Scientist: The target is arsenate reductase from Flavobacteriaceae, possibly just one domain of it: MGVTSKSERQINFYYYPGHKLAKDCLAYAASSDAILNAINIEKTKITGTQWVELAEKLGKNVTDLLETEHPVYAELYGKDSRVSQEDAIKILQNHPEVLIYPIAVRGDKAIYAKMMTDILKLTKSDLENALEE

The binder is a nanobody that starts as: QVQLQESGGGLVQAGSSLRLACAATGSIFSFRSMGWYRQAPGKQRGMVAIILSNDDTFYADSVKGRFTISRDNAKNTVYLQMNSLKPEDTATYYCHAKGRPLSRRSVLGPHYWGQGTQVTVSS

Here is the predicted structure of the unmutated complex.
Amino acid sequence: MGVTSKSERQINFYYYPGHKLAKDCLAYAASSDAILNAINIEKTKITGTQWVELAEKLGKNVTDLLETEHPVYAELYGKDSRVSQEDAIKILQNHPEVLIYPIAVRGDKAIYAKMMTDILKLTKSDLENALEE
Amino acid sequence: QVQLQESGGGLVQAGSSLRLACAATGSIFSFRSMGWYRQAPGKQRGMVAIILSNDDTFYADSVKGRFTISRDNAKNTVYLQMNSLKPEDTATYYCHAKGRPLSRRSVLGPHYWGQGTQVTVSS
Repeated sequence: MGVTSKSERQINFYYYPGHKLAKDCLAYAASSDAILNAINIEKTKITGTQWVELAEKLGKNVTDLLETEHPVYAELYGKDSRVSQEDAIKILQNHPEVLIYPIAVRGDKAIYAKMMTDILKLTKSDLENALEE
Repeated sequence: QVQLQESGGGLVQAGSSLRLACAATGSIFSFRSMGWYRQAPGKQRGMVAIILSNDDTFYADSVKGRFTISRDNAKNTVYLQMNSLKPEDTATYYCHAKGRPLSRRSVLGPHYWGQGTQVTVSS
């Protein structure tokens, strides 16, 4: 068994508290065995470096993290308009409600949480280890 | 050893208020989440309200705007303020806590439940 990094010991869950999907994910996690370290991006400023890191772990660009049909985005920039990575970071920092999906991270693995059970994808090895006992 | 003890239930008229309390052994900040669940006869236990360690709160749609979860560190207690009670709020209310992972290499953690307190709302 390899050495687990400190980031492997928790699931960081990046979310905007006003999104129903994020609320559903957090309620589901609370009733499940999974423990999330909940990071409210409205209250906690995520740095530009952290946004780039999150996107890279997802195999995405920061611009991919934007919901470009969101009313706030459409009002400020035009529906589906393209922006630079620098601008995407500023948009997420100033208007976190335009984050397309909550992001769950464990170690080097990151996923979008597109449905409330997606967080279980990051607990599979723990569940398999518990069953083997 | 975690123990959770609920109090504050009772029989009340519709439109009344009640305040439930859940006293915990140890510091309530040591839990990742605490919350209230309820179960009416013949139904599954359902979430009512959750408070996270970062103080974010979440509510079932049926209680949103009427119920408020909070905590008091000085009393080591989590509360559920229930206003504008309706007959459909009748249930046994359970305090729940989610602890730290059992292993430093796991993201899975234990659940703790209280014994429950009955809330009955008559019309």

Where do the two meet?

Colleague: The structures and outcomes here all come from computation, so they are plausible predictions that no measurement has confirmed. Numbering runs sequentially along each chain, with no antibody scheme.

The binder's CDR3 follows the target loop from S32 to I35, making hydrogen bonds through K98, V107, G109 and H111, and also reaches the target helix around T123 and D126. In CDR2, I50, L52 and F58 cover the target helix carrying K23, L26, A27 and A30, while binder N54 and D56 make polar contacts around target Y15, A38, N40 and K43. CDR1 rests its R32 against target I35.

Scientist: What happens with G109->Q in CDR3?

Colleague: That design ranks far worse than the start, which remains the parent. Binder G109 makes a backbone-to-backbone hydrogen bond with target D33. With glutamine there is no reliable placement of the binder, so I can't describe new contacts. Glycine's small size and flexibility may be what lets the two backbones meet.

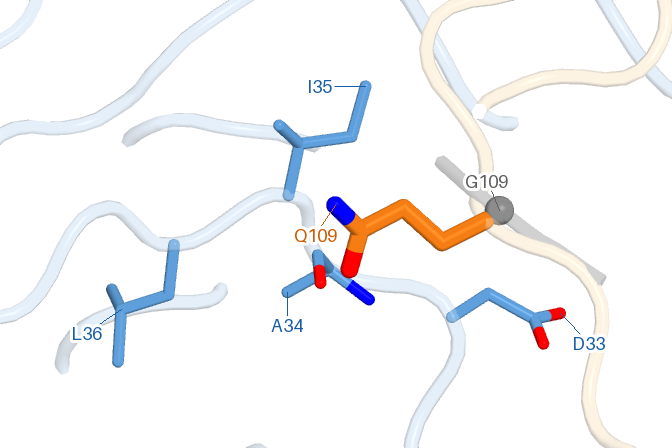
Binder G109->Q beside target D33, A34, I35 and L36, with the old residue in gray, the new one in orange and the target in blue. Only one of the repeated predictions is pictured each time, with dashes for its possible hydrogen bonds; the description keeps to bonds found in a majority of the models.

Scientist: And K98->N, in the same loop?

Colleague: It also ranks far worse and is dropped. Binder K98 lies against target D33 and I35 and hydrogen bonds to the backbone of A29, S32 and A34, where a helix gives way to a loop. Lysine's positive tip suits the carbonyl oxygens exposed at a helix end. Asparagine probably can't reach them, though its pose is too uncertain to tell.

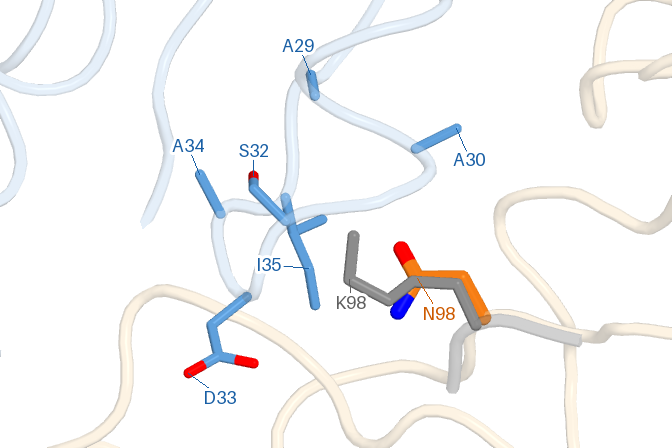
Binder K98->N, with the variant laid onto the parent's pose, near target A29, A30 and S32 through I35.

Scientist: How does S53->D in CDR2 fare?

Colleague: It ranks better and becomes the parent. Neither serine nor aspartate keeps a steady contact with the target. Elsewhere, binder R32 now leans on target N37, so the effect may be indirect, but the contacts don't really explain the gain.

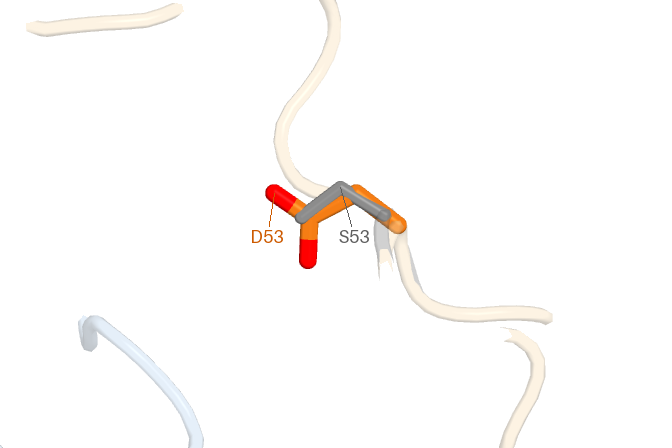
Binder S53->D, with no target residue near enough to draw.

Scientist: What about R32->N in CDR1?

Colleague: This one ranks far better, so the parent now carries S53->D + R32->N. The arginine lies against target I35 and N37. Asparagine keeps the I35 contact, gives up N37 and adds a hydrogen bond to the backbone of target L36. My inference is that a short amide puts its polar group at a good distance from that backbone, with less flexibility to lose than arginine.

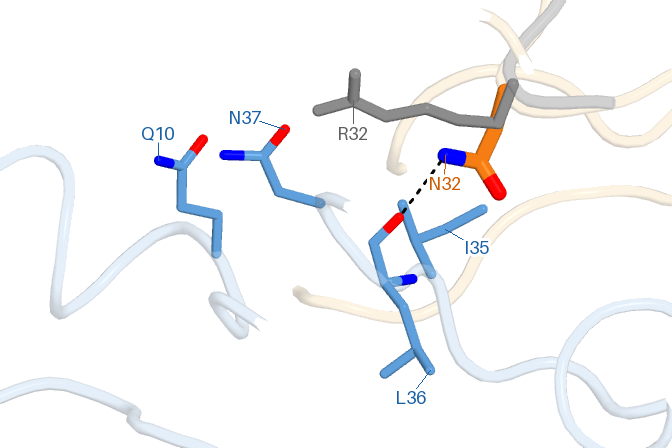
Binder R32->N beside target Q10, I35, L36 and N37.

Scientist: And its neighbor in the binder, S33->N?

Colleague: The ranking stays about level, and the parent keeps serine. Binder S33 only grazes target A30. Asparagine makes fuller contact with it, as does binder K98, but extra contact with that small alanine seems to add little.

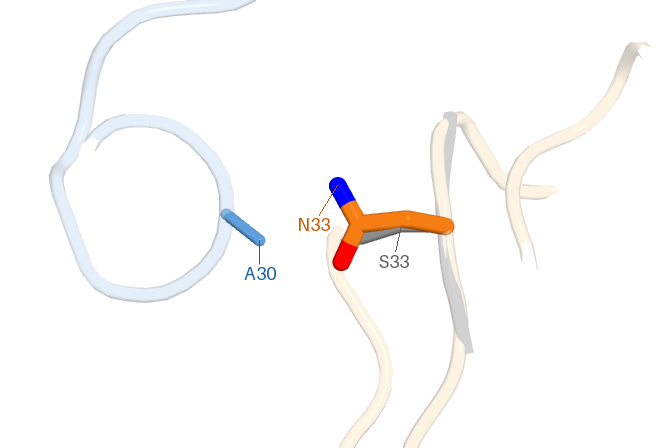
Binder S33->N next to target A30.

Scientist: What does H96->Y do, at the base of CDR3?

Colleague: It ranks far worse, so histidine stays. The histidine hardly reaches target A30, whereas tyrosine presses against it and hydrogen bonds to its backbone. Meanwhile binder H111 loses its contact with target S31. The larger ring may push CDR3 out of its preferred arrangement, at a cost the new hydrogen bond can't repay.

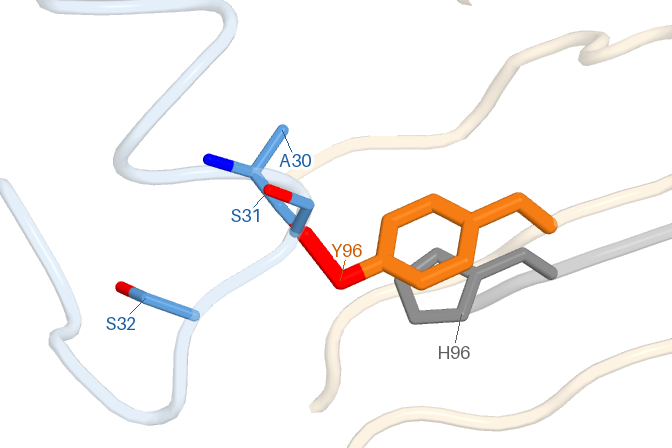
Binder H96->Y with target A30, S31 and S32.

Scientist: How about D56->E in CDR2?

Colleague: That swap ranks worse and isn't kept. Binder D56 hydrogen bonds to target Y15 and N40 and forms a salt bridge with K43. Glutamate loses these and only brushes target Y15, P17 and N40. Elsewhere, binder K98 gains contact with target A30, binder H111 loses target S31, and binder K64 is no longer near the like charge of target K23. Since both acids carry the same charge, the extra carbon probably moves the carboxylate out of line with its partners.

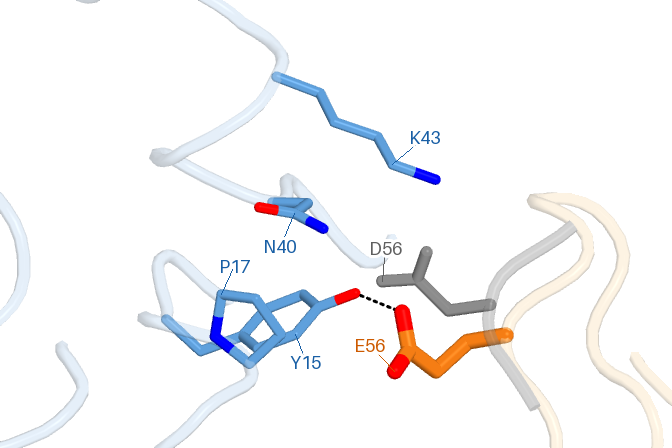
Binder D56->E among target Y15, P17, N40 and K43.

Scientist: Back in CDR1, what comes of N32->Y?

Colleague: The design ranks far worse, and asparagine stays. Tyrosine lies against target I35 and L36 but lacks the hydrogen bond to the L36 backbone. Binder K98, H111 and K64 show the same changes as in the previous design. Both arginine and tyrosine touch I35 and both trail asparagine, which suggests this position rewards a compact side chain that can bond to the backbone.

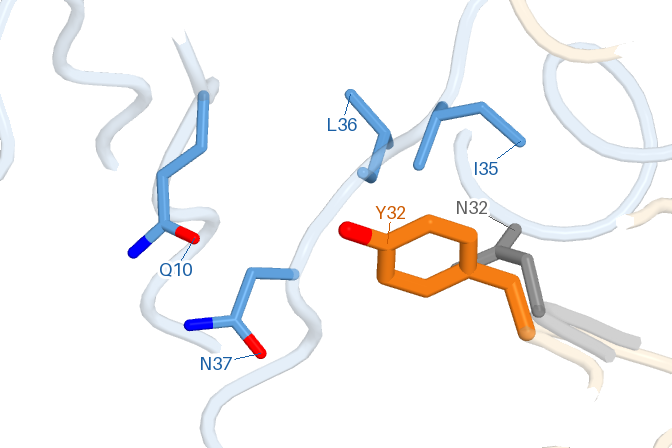
Binder N32->Y beside target Q10, I35, L36 and N37.

Scientist: And L52->V in CDR2?

Colleague: It ranks worse, leaving the parent as it is. Binder L52 sits against target L26, while valine loses that contact and merely skims target A38. Both are hydrophobic, but valine is a carbon shorter and seems unable to reach the helix.

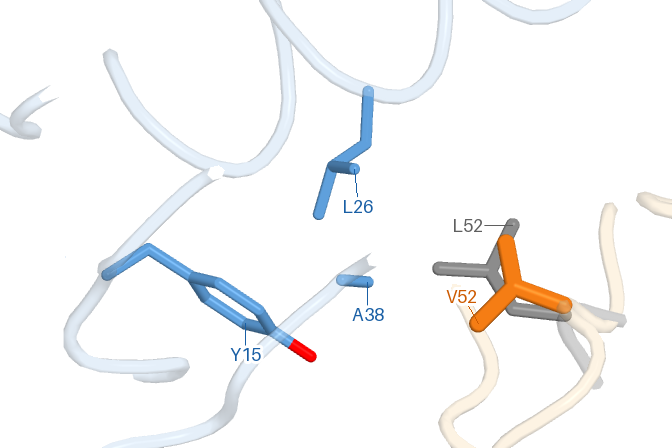
Binder L52->V with target Y15, L26 and A38.

Scientist: What is the effect of F29->S in CDR1?

Colleague: It ranks about the same and isn't carried forward. Neither residue has a lasting contact with the target, which may be why such a large change in size matters so little.

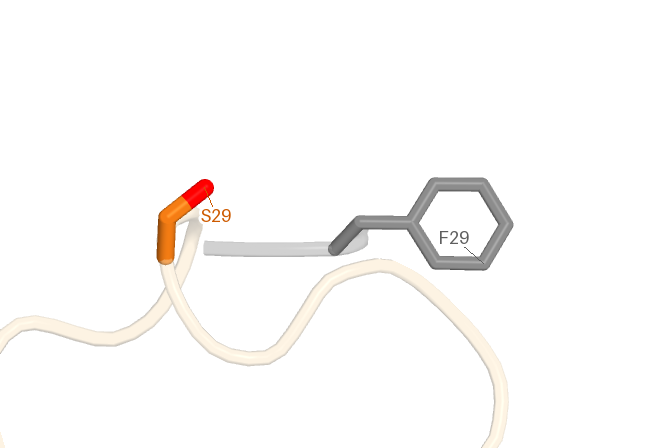
Binder F29->S, with the old binder laid onto the new pose and no target residue near enough to draw.

Scientist: How does R104->Q in CDR3 compare?

Colleague: There is no real change in rank, so arginine remains. Binder R104 lies against target R9, bringing positive charges together. Glutamine removes that pairing but also most of the contact. The relief and the loss may cancel, or both may be minor.

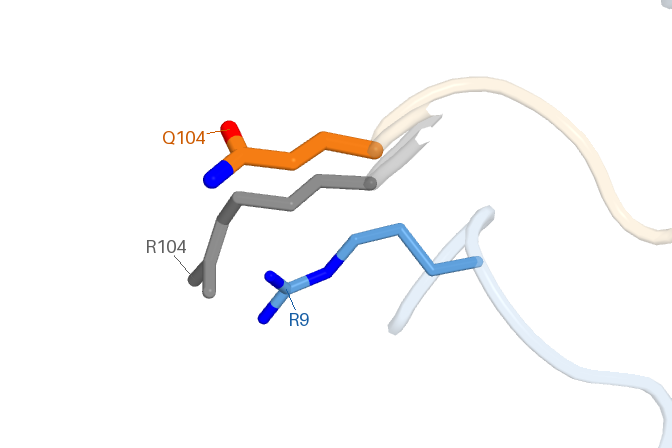
Binder R104->Q next to target R9.

Scientist: And R105->T beside it?

Colleague: Again the design ranks about level, and the parent is unchanged. Binder R105 makes only glancing contact with target R106 and D126. The threonine version hydrogen bonds to target R106 through its own backbone, with no evident benefit.

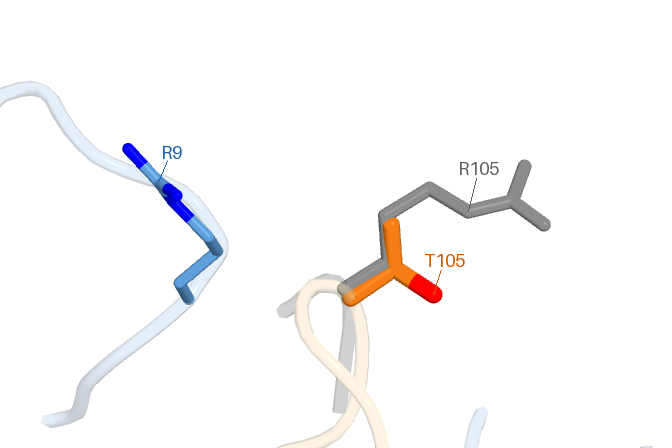
Binder R105->T shown with target R9.

Scientist: What about V107->G, further along CDR3?

Colleague: That ranks worse, so valine stays. Binder V107 nestles among target Q10, I11, R106 and T123, while its backbone hydrogen bonds to target D126 and the backbone of I35. Glycine keeps those bonds but loses the packing. Binder S106 also loses its hydrogen bond to target D126, and binder R104 is no longer close to target R9. Valine probably both fills this hollow and steadies the loop around it.

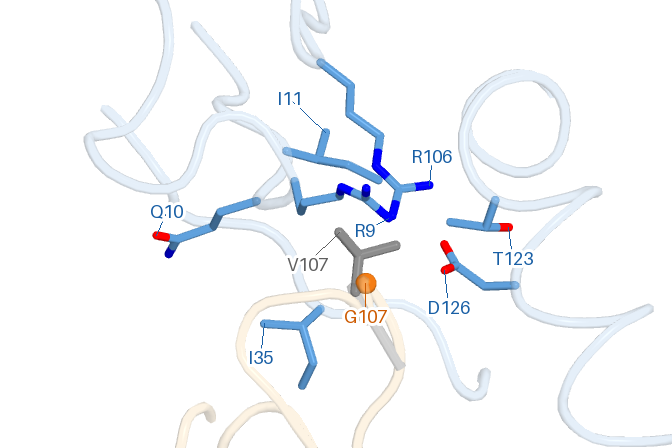
Binder V107->G among target R9, Q10, I11, I35, R106, T123 and D126.

Scientist: What does F58->L do in CDR2?

Colleague: It ranks better and joins the parent. Binder F58 rests on target K23 and L26. Leucine keeps both and adds target A27, although binder I50 loses its contact with target A30. A branched aliphatic side chain may fit this helix surface more closely than a flat ring does.

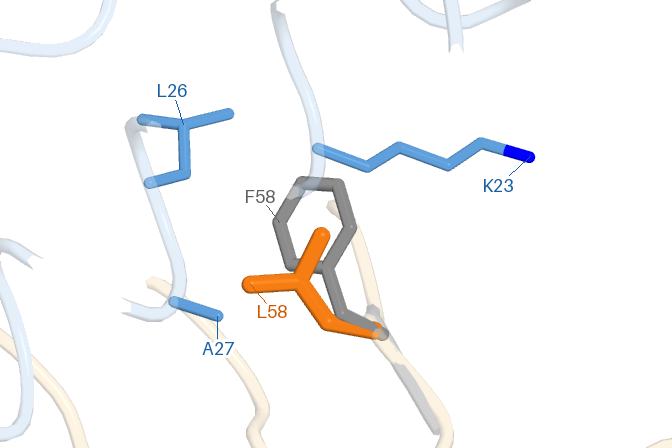
Binder F58->L against target K23, L26 and A27.

Scientist: And K98->T in CDR3?

Colleague: It ranks roughly even with the parent, which keeps lysine. The lysine's hydrogen bonds to the backbone of target A29, S32 and A34 disappear, along with its contacts with D33 and I35. Threonine instead touches and hydrogen bonds to target N37, and the binder takes a different pose. I read this as an alternative arrangement of similar merit, so it doesn't show that threonine can do lysine's job in the original one.

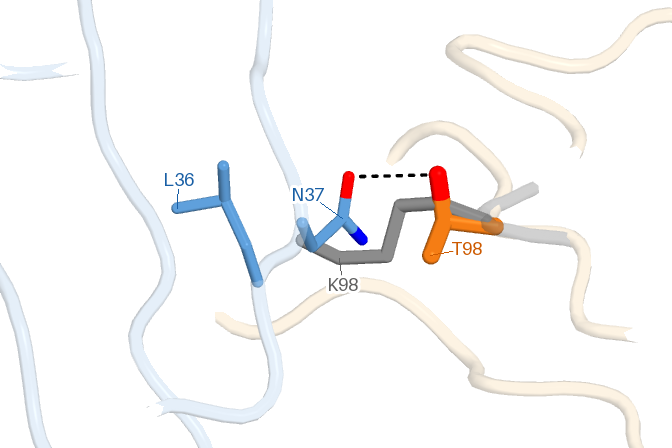
Binder K98->T, with the old binder laid onto the new pose, near target L36 and N37.

Scientist: Which design comes out best overall?

Colleague: The one with S53->D + R32->N + F58->L. It ranks far better than the start, and its interface is predicted with confidence. Its sequence is: QVQLQESGGGLVQAGSSLRLACAATGSIFSFNSMGWYRQAPGKQRGMVAIILDNDDTLYADSVKGRFTISRDNAKNTVYLQMNSLKPEDTATYYCHAKGRPLSRRSVLGPHYWGQGTQVTVSS

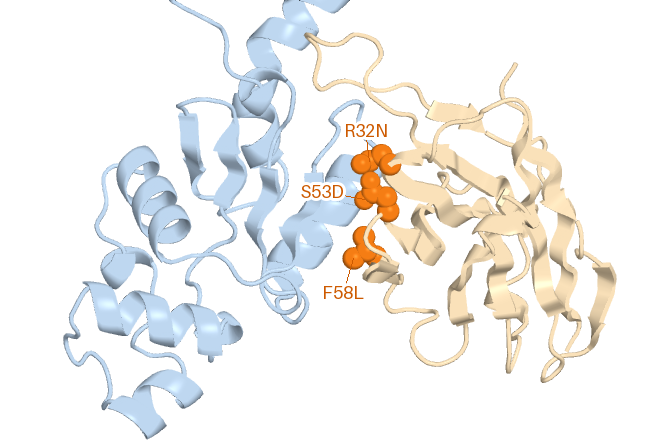
The whole final complex, with the target in pale blue, the binder in pale orange and the side chains that differ from the start as orange spheres.

Scientist: So what does this target want from a binder?

Colleague: The predictions favor hydrogen bonds to the backbone of the target loop from S32 to L36. On the binder, that means a compact asparagine at 32, glycine at 109 and, in this pose, a long lysine at 98. Binder V107 bonds to the same loop through its backbone while its side chain fills the neighboring hollow.

Against the target helix around L26, they favor leucine at binder 52 and 58. For target Y15, N40 and K43, they favor the short acid aspartate at binder 56. Aspartate at binder 53 also helps, for reasons the contacts leave open, while the swaps at binder 29, 33, 104 and 105 make little difference.

They argue against tyrosine at binder 32 or 96, glutamine at 109, asparagine at 98, a longer acid at 56, and smaller side chains at 52 or 107. Side-chain length and fit appear to matter most here, since keeping a charge or adding a contact doesn't by itself make a design rank better.